The PID domain of human Disabled homolog 1 presented a mixed chemical problem: an exposed strand edge offering backbone hydrogen bonds lay beside a long helix studded with aromatic, aliphatic and charged side chains. A 69-residue minibinder had to complement both surfaces at once.

Target sequence: KGEGVRYKAKLIGIDEVSAARGDKLCQDSMMKLKGVVAGARSKGEHKQKIFLTISFGGIKIFDEKTGALQHHHAVHEISYIAKDITDHRAFGYVCGKEGNHRFVAIKTAQAAEPVILDLRDLFQLIYELKQREELEKKAQKDKQCEQAVYQTIL

Starting binder: PPYMRRNGGHLAIDFKLMIAEKAERHLAELRREIAAGNERAARRIRDALIPVAEFFGLKEILEAARRLQ

Predicted structure:
């Protein structure tokens, strides 16, 4: 039970990037972060185990051991997602606002492509649900306004 | 679709563009309903489109929707 989908993964890293989109930007950042990880591994360090959730609240990254929330990126902060062309179990997403973009790189437990497609489908659903929510709010407001006008006239 | 690249080992999705394309279709619907004189339908579309465009930060679409009326 619960909202959204959970994915078991490891955090490759987080990098500052110059723009909100672009496959080359993402691939370059992924390569950079993987280089850092490779250096750390030679010193006996390992990627952080995480799980991430994908829901109306966006993407949340939790530390697997403690369960602590470490990163949260709302739907409107996420602009671009890309699979690592060299690694079927890696992807990343660009998040943030103009002037402060980050690329978050993830190593997945299983193939990354299904995760990416699930995110696409979720973003499309969020648009539709937000639209329905706004129409329901307007319908409720119209009923209240009609009732108020009726009471004033009578 | 233009927001998605899936070939040659690539898979990438421009979420902002994806959402903008959906909103553009609704903006086009709004224009059509206004031109047809369908006031109730036009109001329904506009009432949903403006807050959705605000939520996703679709500045140009938001301004266009506000000017239609």
């Amino acid at each position: 039970k619960g909202e959204g989908v959970r994915y078991k993964a490891k955090l490759i890293g987080i990098d500052e990037v110059s723009a909100a989109r672009g496959d080359k930007l993402c691939q370059d950042s992924m390569m950079k972060l993987k280089g850092v990880v490779a250096g750390a591994r030679s010193k006996g360090e390992h990627k952080q185990k995480i799980f991430l959730t994908i829901s109306f609240g966006g993407i949340k990254i939790f530390d697997e051991k403690t369960g602590a929330l470490q990163h949260h990126h709302a739907v409107h902060e996420i602009s671009y997602i890309a699979k690592d062309i060299t690694d079927h179990r890696a992807f990343g997403y660009v998040c943030g606002k103009e002037g402060n973009h980050r690329f978050v790189a993830i190593k997945t437990a299983q193939a990354a492509e299904p995760v990416i497609l699930d995110l696409r489908d979720l973003f499309q659903l969020i648009y539709e649900l937000k639209q329905r929510e706004e129409l329901e709010k307007k319908a409720q407001k119209d009923k209240q306004c009609e009732q108020a006008v009726y009471q004033t006239i009578l | 679709p233009p927001y998605m690249r899936r070939n040659g080992g690539h898979l990438a999705i421009d979420f902002k563009l994806m959402i903008a394309e959906k909103a553009e279709r609704h903006l086009a619907e709004l224009r059509r309903e206004i031109a047809a004189g369908n006031e109730r339908a036009a109001r329904r579309i506009r009432d949903a489109l403006i807050p959705v465009a605000e939520f996703f930060g679709l500045k140009e679409i938001l301004e266009a929707a506000r000017r239609l009326q």

The starting binder paired its second strand with the target's strand edge and laid two helices against the long helix. All structures and binding changes described here were computed, not measured at the bench. Each mutant was built on, and compared with, the best design so far, called the incumbent.

## L11Q

Binder Leu11, in the second strand, formed a backbone hydrogen bond with target Lys83 and packed against Glu113, Ile116 and Leu117. Glutamine was predicted to leave the stability of the complex about unchanged, so leucine stayed. The new residue kept the backbone bond and both aliphatic partners, which probably explained the tolerance.

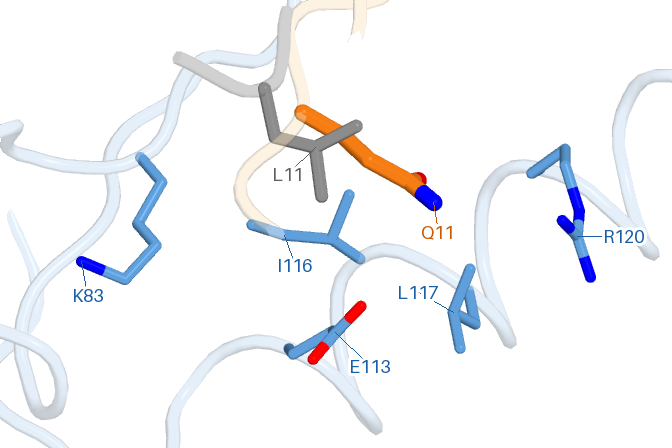
L11Q, with the old side chain in gray, the new one in orange, and target residues including Lys83, Ile116 and Leu117 in blue. Here and below, any dashes link polar atoms that lie close in one sampled model; some don't hold up in repeat predictions, and the text doesn't count them.

## F15V + P51Y

In the binder's first helix, Phe15 touched target Ile78, Ser79, Ile81, Leu119 and Phe123; in its second, Pro51 touched target Glu134. The pair of substitutions was predicted to stabilize the complex, and this mutant became the incumbent. Val15 gave up Leu119 but retained the other partners and a backbone bond to Ser79, while Tyr51 added target Lys130. Easier fit at position 15 or removal of a helical proline could have helped, but this mutant did not separate them.

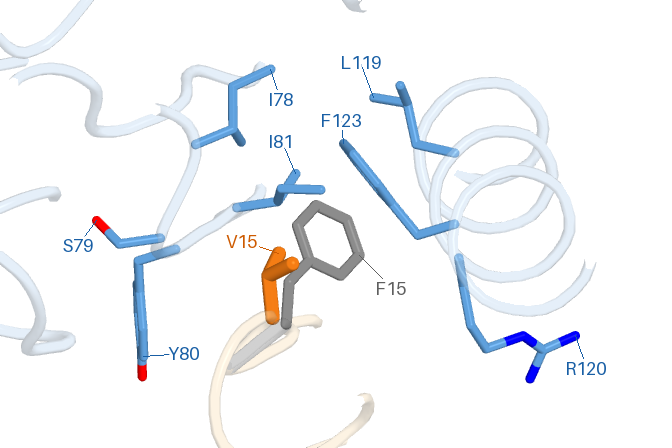
F15V beside target Ile78, Ser79, Ile81, Leu119 and Phe123.

## V52I

Binder Val52, in the second helix, rested against target Tyr127, Lys130 and Gln131. No appreciable change in stability was predicted for isoleucine, and it was not kept. It held Tyr127 and Gln131 but lost Lys130, so the extra carbon apparently offered little.

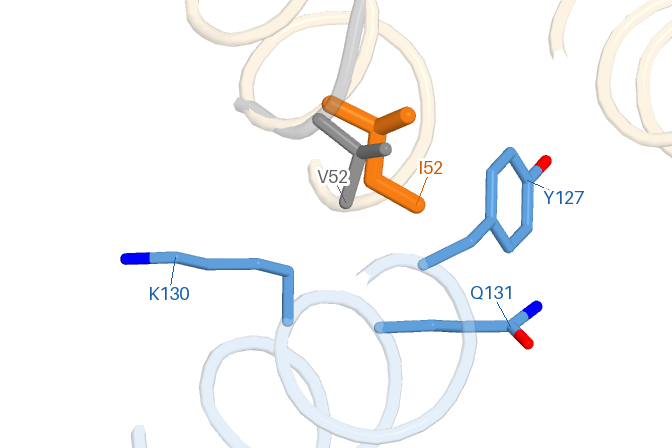
V52I with target Tyr127, Lys130 and Gln131.

## V15F + D47E

Binder Val15 contacted target Ile78, Ser79, Ile81 and Phe123, while binder Asp47, in the second helix, formed a salt bridge with target Lys138. The double substitution was predicted to be roughly neutral, leaving the incumbent in place. Phenylalanine added target Tyr80 and Leu119, and glutamate preserved the bridge. The wider contact brought no net benefit, although the substitutions might have offset each other.

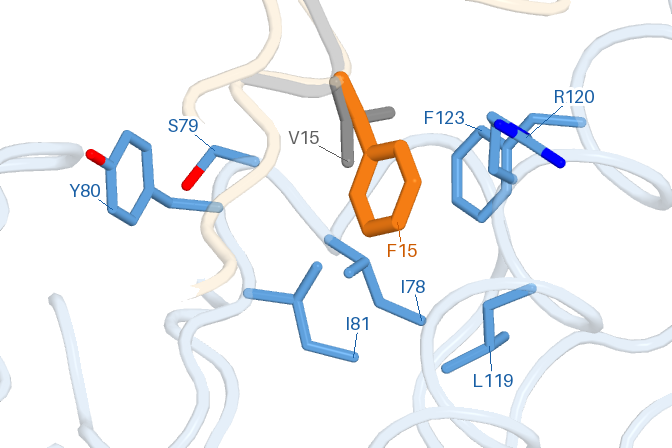
V15F among target Ile78, Tyr80, Ile81, Leu119 and Phe123.

## G9W

Gly9, in a binder loop, hydrogen-bonded through its backbone to target Lys83. Tryptophan was predicted to destabilize the complex slightly and was dropped. It touched target Ile85, but the hydrogen bond disappeared. Glycine allows backbone angles that other residues resist, and this loop may have benefited from that freedom.

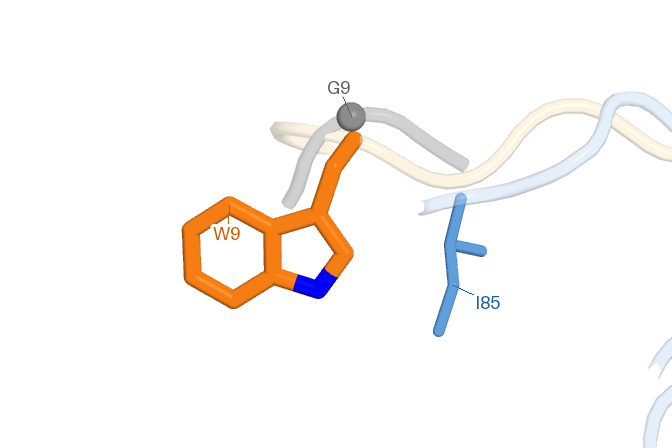
G9W next to target Ile85.

## R44I

From the binder's second helix, Arg44 touched target Ala139 and formed a salt bridge with Asp142. Predicted stability hardly moved with isoleucine, so arginine remained. Ile44 lay against target Leu135 and Lys138 instead, suggesting an even trade of charge pairing for nonpolar contact.

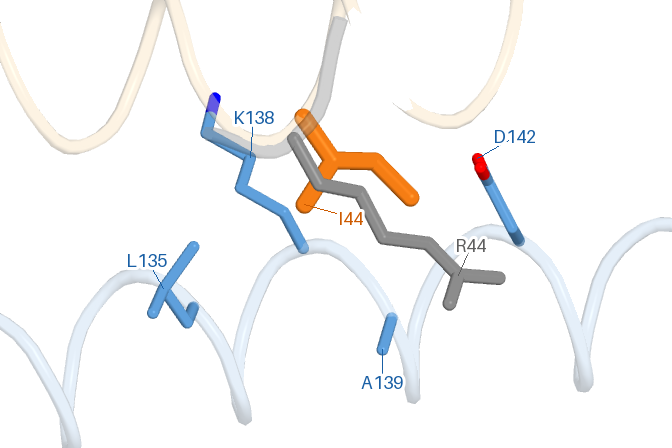
R44I with target Leu135, Lys138, Ala139 and Asp142.

## K22M

Lys22, in the binder's first helix, lay along target Gln124 and Tyr127 and paired its charge with Glu128. Methionine was predicted to stabilize the complex slightly and was carried forward. It packed against all three residues without the salt bridge. A flexible, uncharged chain may have suited the spot because it is cheaper to remove from water than lysine.

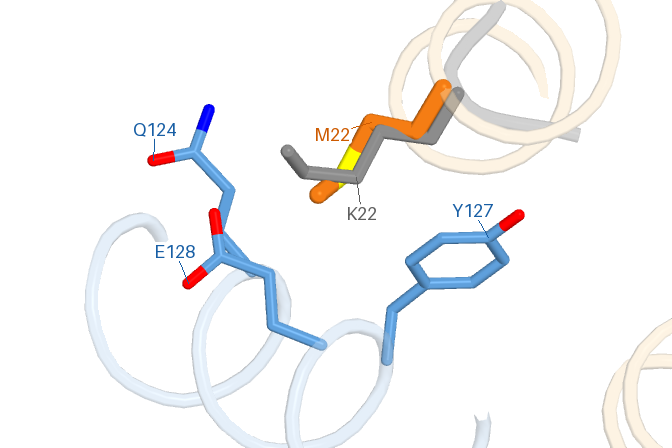
K22M alongside target Gln124, Tyr127 and Glu128.

## V52T

Binder Val52 still touched target Tyr127, Lys130 and Gln131. A slight stabilization of the complex was predicted for threonine, which joined the incumbent. Thr52 kept those contacts and added a hydrogen bond to Gln131. Unlike the larger isoleucine, it supplied a hydroxyl within roughly valine's shape, the likely source of the gain.

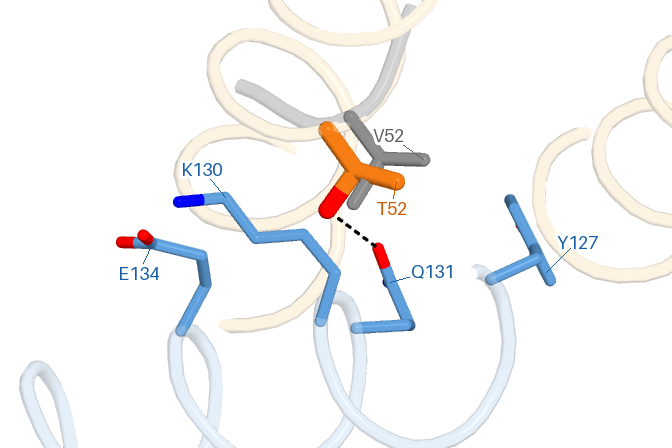
V52T near target Tyr127, Lys130, Gln131 and Glu134.

## F56E

The binder's Phe56, in its second helix, packed against target Val75, Ile126 and Tyr127. Glutamate was predicted to neither stabilize nor destabilize the complex appreciably and was not adopted. Of those contacts, only Tyr127 survived. Elsewhere, binder Arg25 and His26 gained polar interactions with target Glu128, which may have compensated.

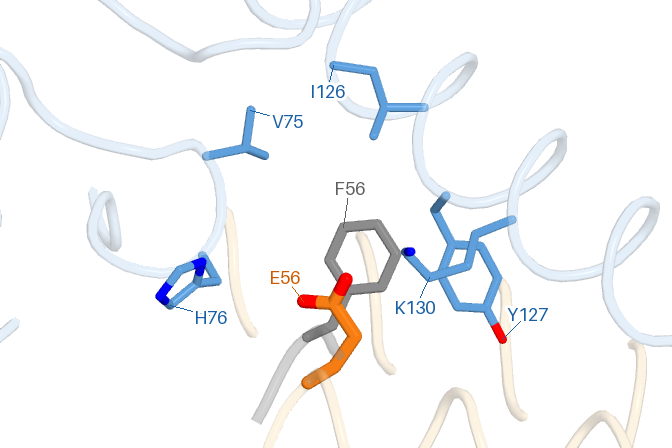
Binder F56E facing target Val75, Ile126 and Tyr127.

## I13A + A23G

Ile13, in the binder's second strand, shared a backbone hydrogen bond with target Ile81 and touched Arg120. Binder Ala23, in the first helix, met target Tyr127. Together the substitutions were predicted to destabilize the complex severely, and both were discarded. The mutant could not be placed reliably on the target, so its contacts were unknown. Alanine favors strands less than isoleucine does, and glycine tends to loosen helices; either or both could have been responsible.

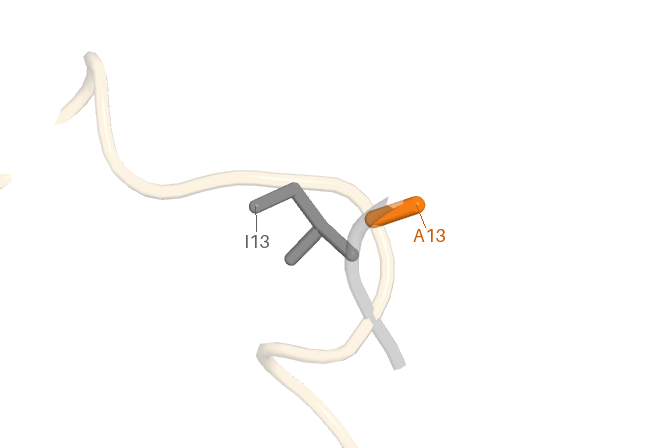
I13A, with the old binder superimposed on the new pose.

## I19L

Binder Ile19, in the first helix, sat against target Phe123 and Tyr127. With leucine, the complex was predicted to be about as stable as before, and isoleucine was retained. Leu19 only grazed the two aromatic residues; the contacts did not explain why this cost so little.

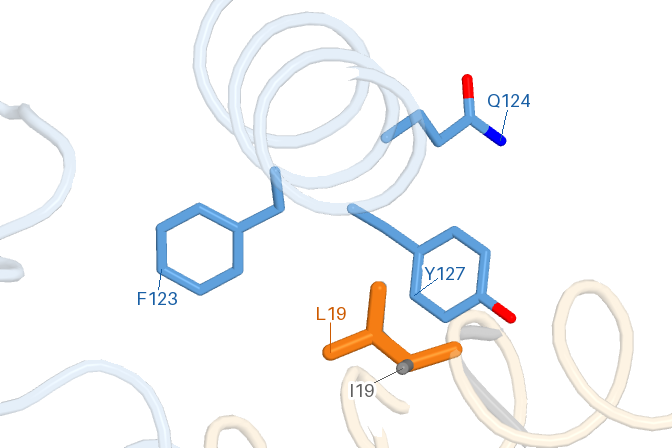
I19L beside target Phe123, Gln124 and Tyr127.

## V15F

Binder Val15, still against target Ile78, Ser79, Ile81 and Phe123, was now substituted alone. Phenylalanine was predicted to destabilize the complex, so valine stayed. The ring reached target Val75 but lost Ile78 and Ile81. Since phenylalanine had kept those partners and been tolerated alongside D47E in an earlier incumbent, its fit probably depended on the surrounding sequence.

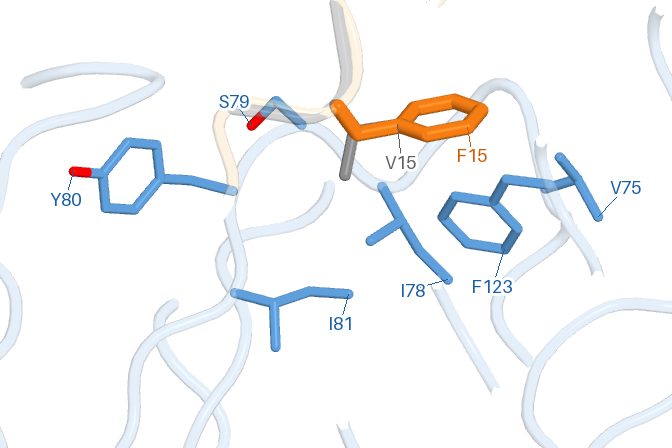
V15F with target Val75, Ile78, Ile81 and Phe123.

## V15T

Besides its packing contacts, binder Val15 made a backbone hydrogen bond to target Ser79. Threonine had essentially no predicted effect on stability and was not carried forward. It kept that bond, packed against target Ile81 and Phe123, and added hydrogen bonds to the backbone of Ile78 and Ser79. These may have just repaid the cost of taking a hydroxyl out of water.

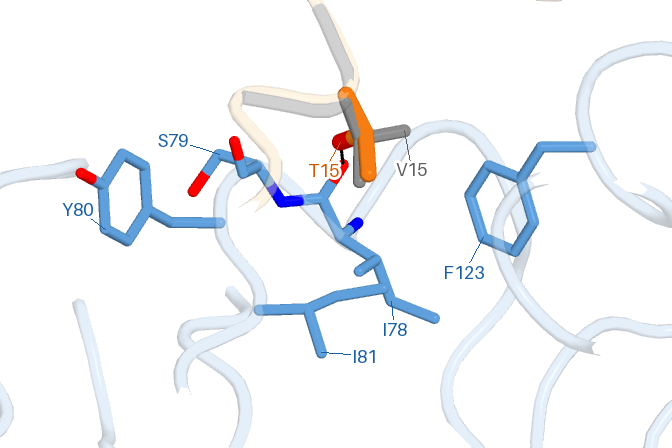
V15T near target Ile78, Ser79, Ile81 and Phe123.

## L11Y + R44D

Binder Leu11 contacted target Glu113, Ile116 and Leu117, while binder Arg44 touched target Lys138 and Ala139 and bridged to Asp142. This combination was predicted to destabilize the complex and was rejected. Tyr11 hydrogen-bonded to Glu113 but left Ile116 and Leu117, and Asp44 formed a salt bridge with Lys138 instead of Asp142. Losing the aliphatic contacts that glutamine had preserved was a plausible cause, though the charge reversal could not be excluded.

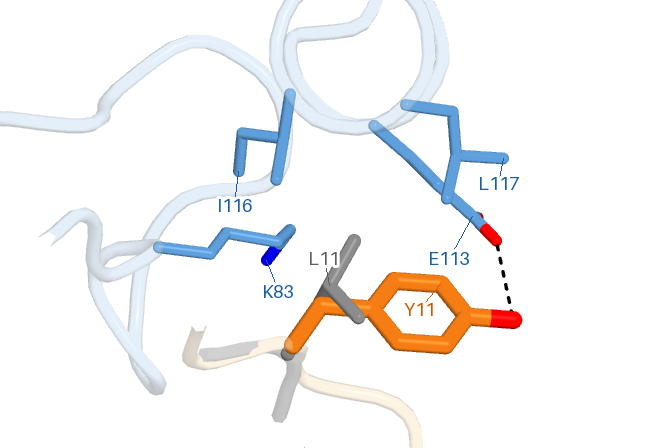
L11Y with target Lys83, Glu113, Ile116 and Leu117.

## Y51H

In the incumbent, binder Tyr51 touched only target Glu134. Histidine was predicted to stabilize the complex and was kept. It maintained that contact, while binder Asp47, a helical turn away, regained its salt bridge with target Lys138. The smaller ring may have let this pair settle, although the bridge had coexisted with tyrosine earlier.

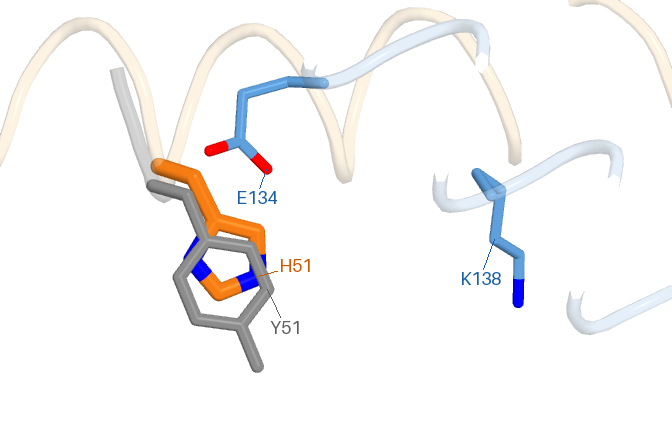
Y51H beside target Glu134 and Lys138.

## What the predictions favored

The best design carried F15V + K22M + P51H + V52T and was predicted to form a far more stable complex than the starting binder, with a confidently modelled interface.

Final binder: PPYMRRNGGHLAIDVKLMIAEMAERHLAELRREIAAGNERAARRIRDALIHTAEFFGLKEILEAARRLQ

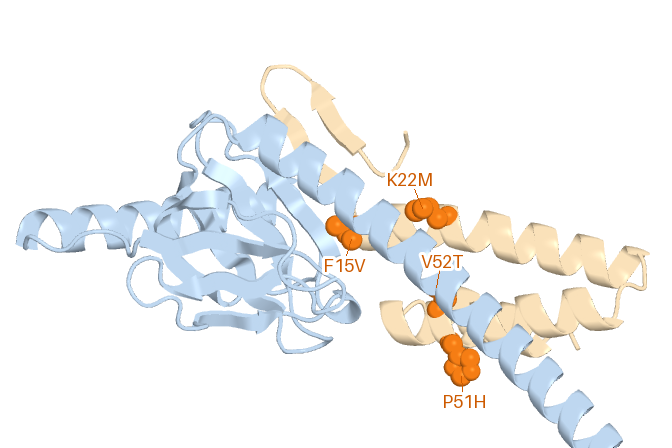
The final complex, with the target in pale blue, the binder in pale orange, and side chains that differ from the start as orange spheres.

The favored designs paired the backbone of binder Leu11 and Ile13 with target Lys83 and Ile81. Position 11 accepted leucine or glutamine, both reaching target Ile116 and Leu117. At binder position 15, compact, branched valine or threonine fitted beside target Ile81 and Phe123, whereas phenylalanine was less dependable.

Around target Tyr127 and along its helix, the predictions favored methionine over lysine at binder position 22, a small hydrogen-bonding threonine at 52, and histidine over tyrosine at 51. Binder positions 19, 44 and 56 each tolerated the single substitution tried there.

The predictions argued against tryptophan at binder Gly9, against L11Y + R44D, and most strongly against trimming binder Ile13 and Ala23 together. Overall, they favored preserved strand pairing and modestly sized side chains matched to their neighbors over added bulk alone.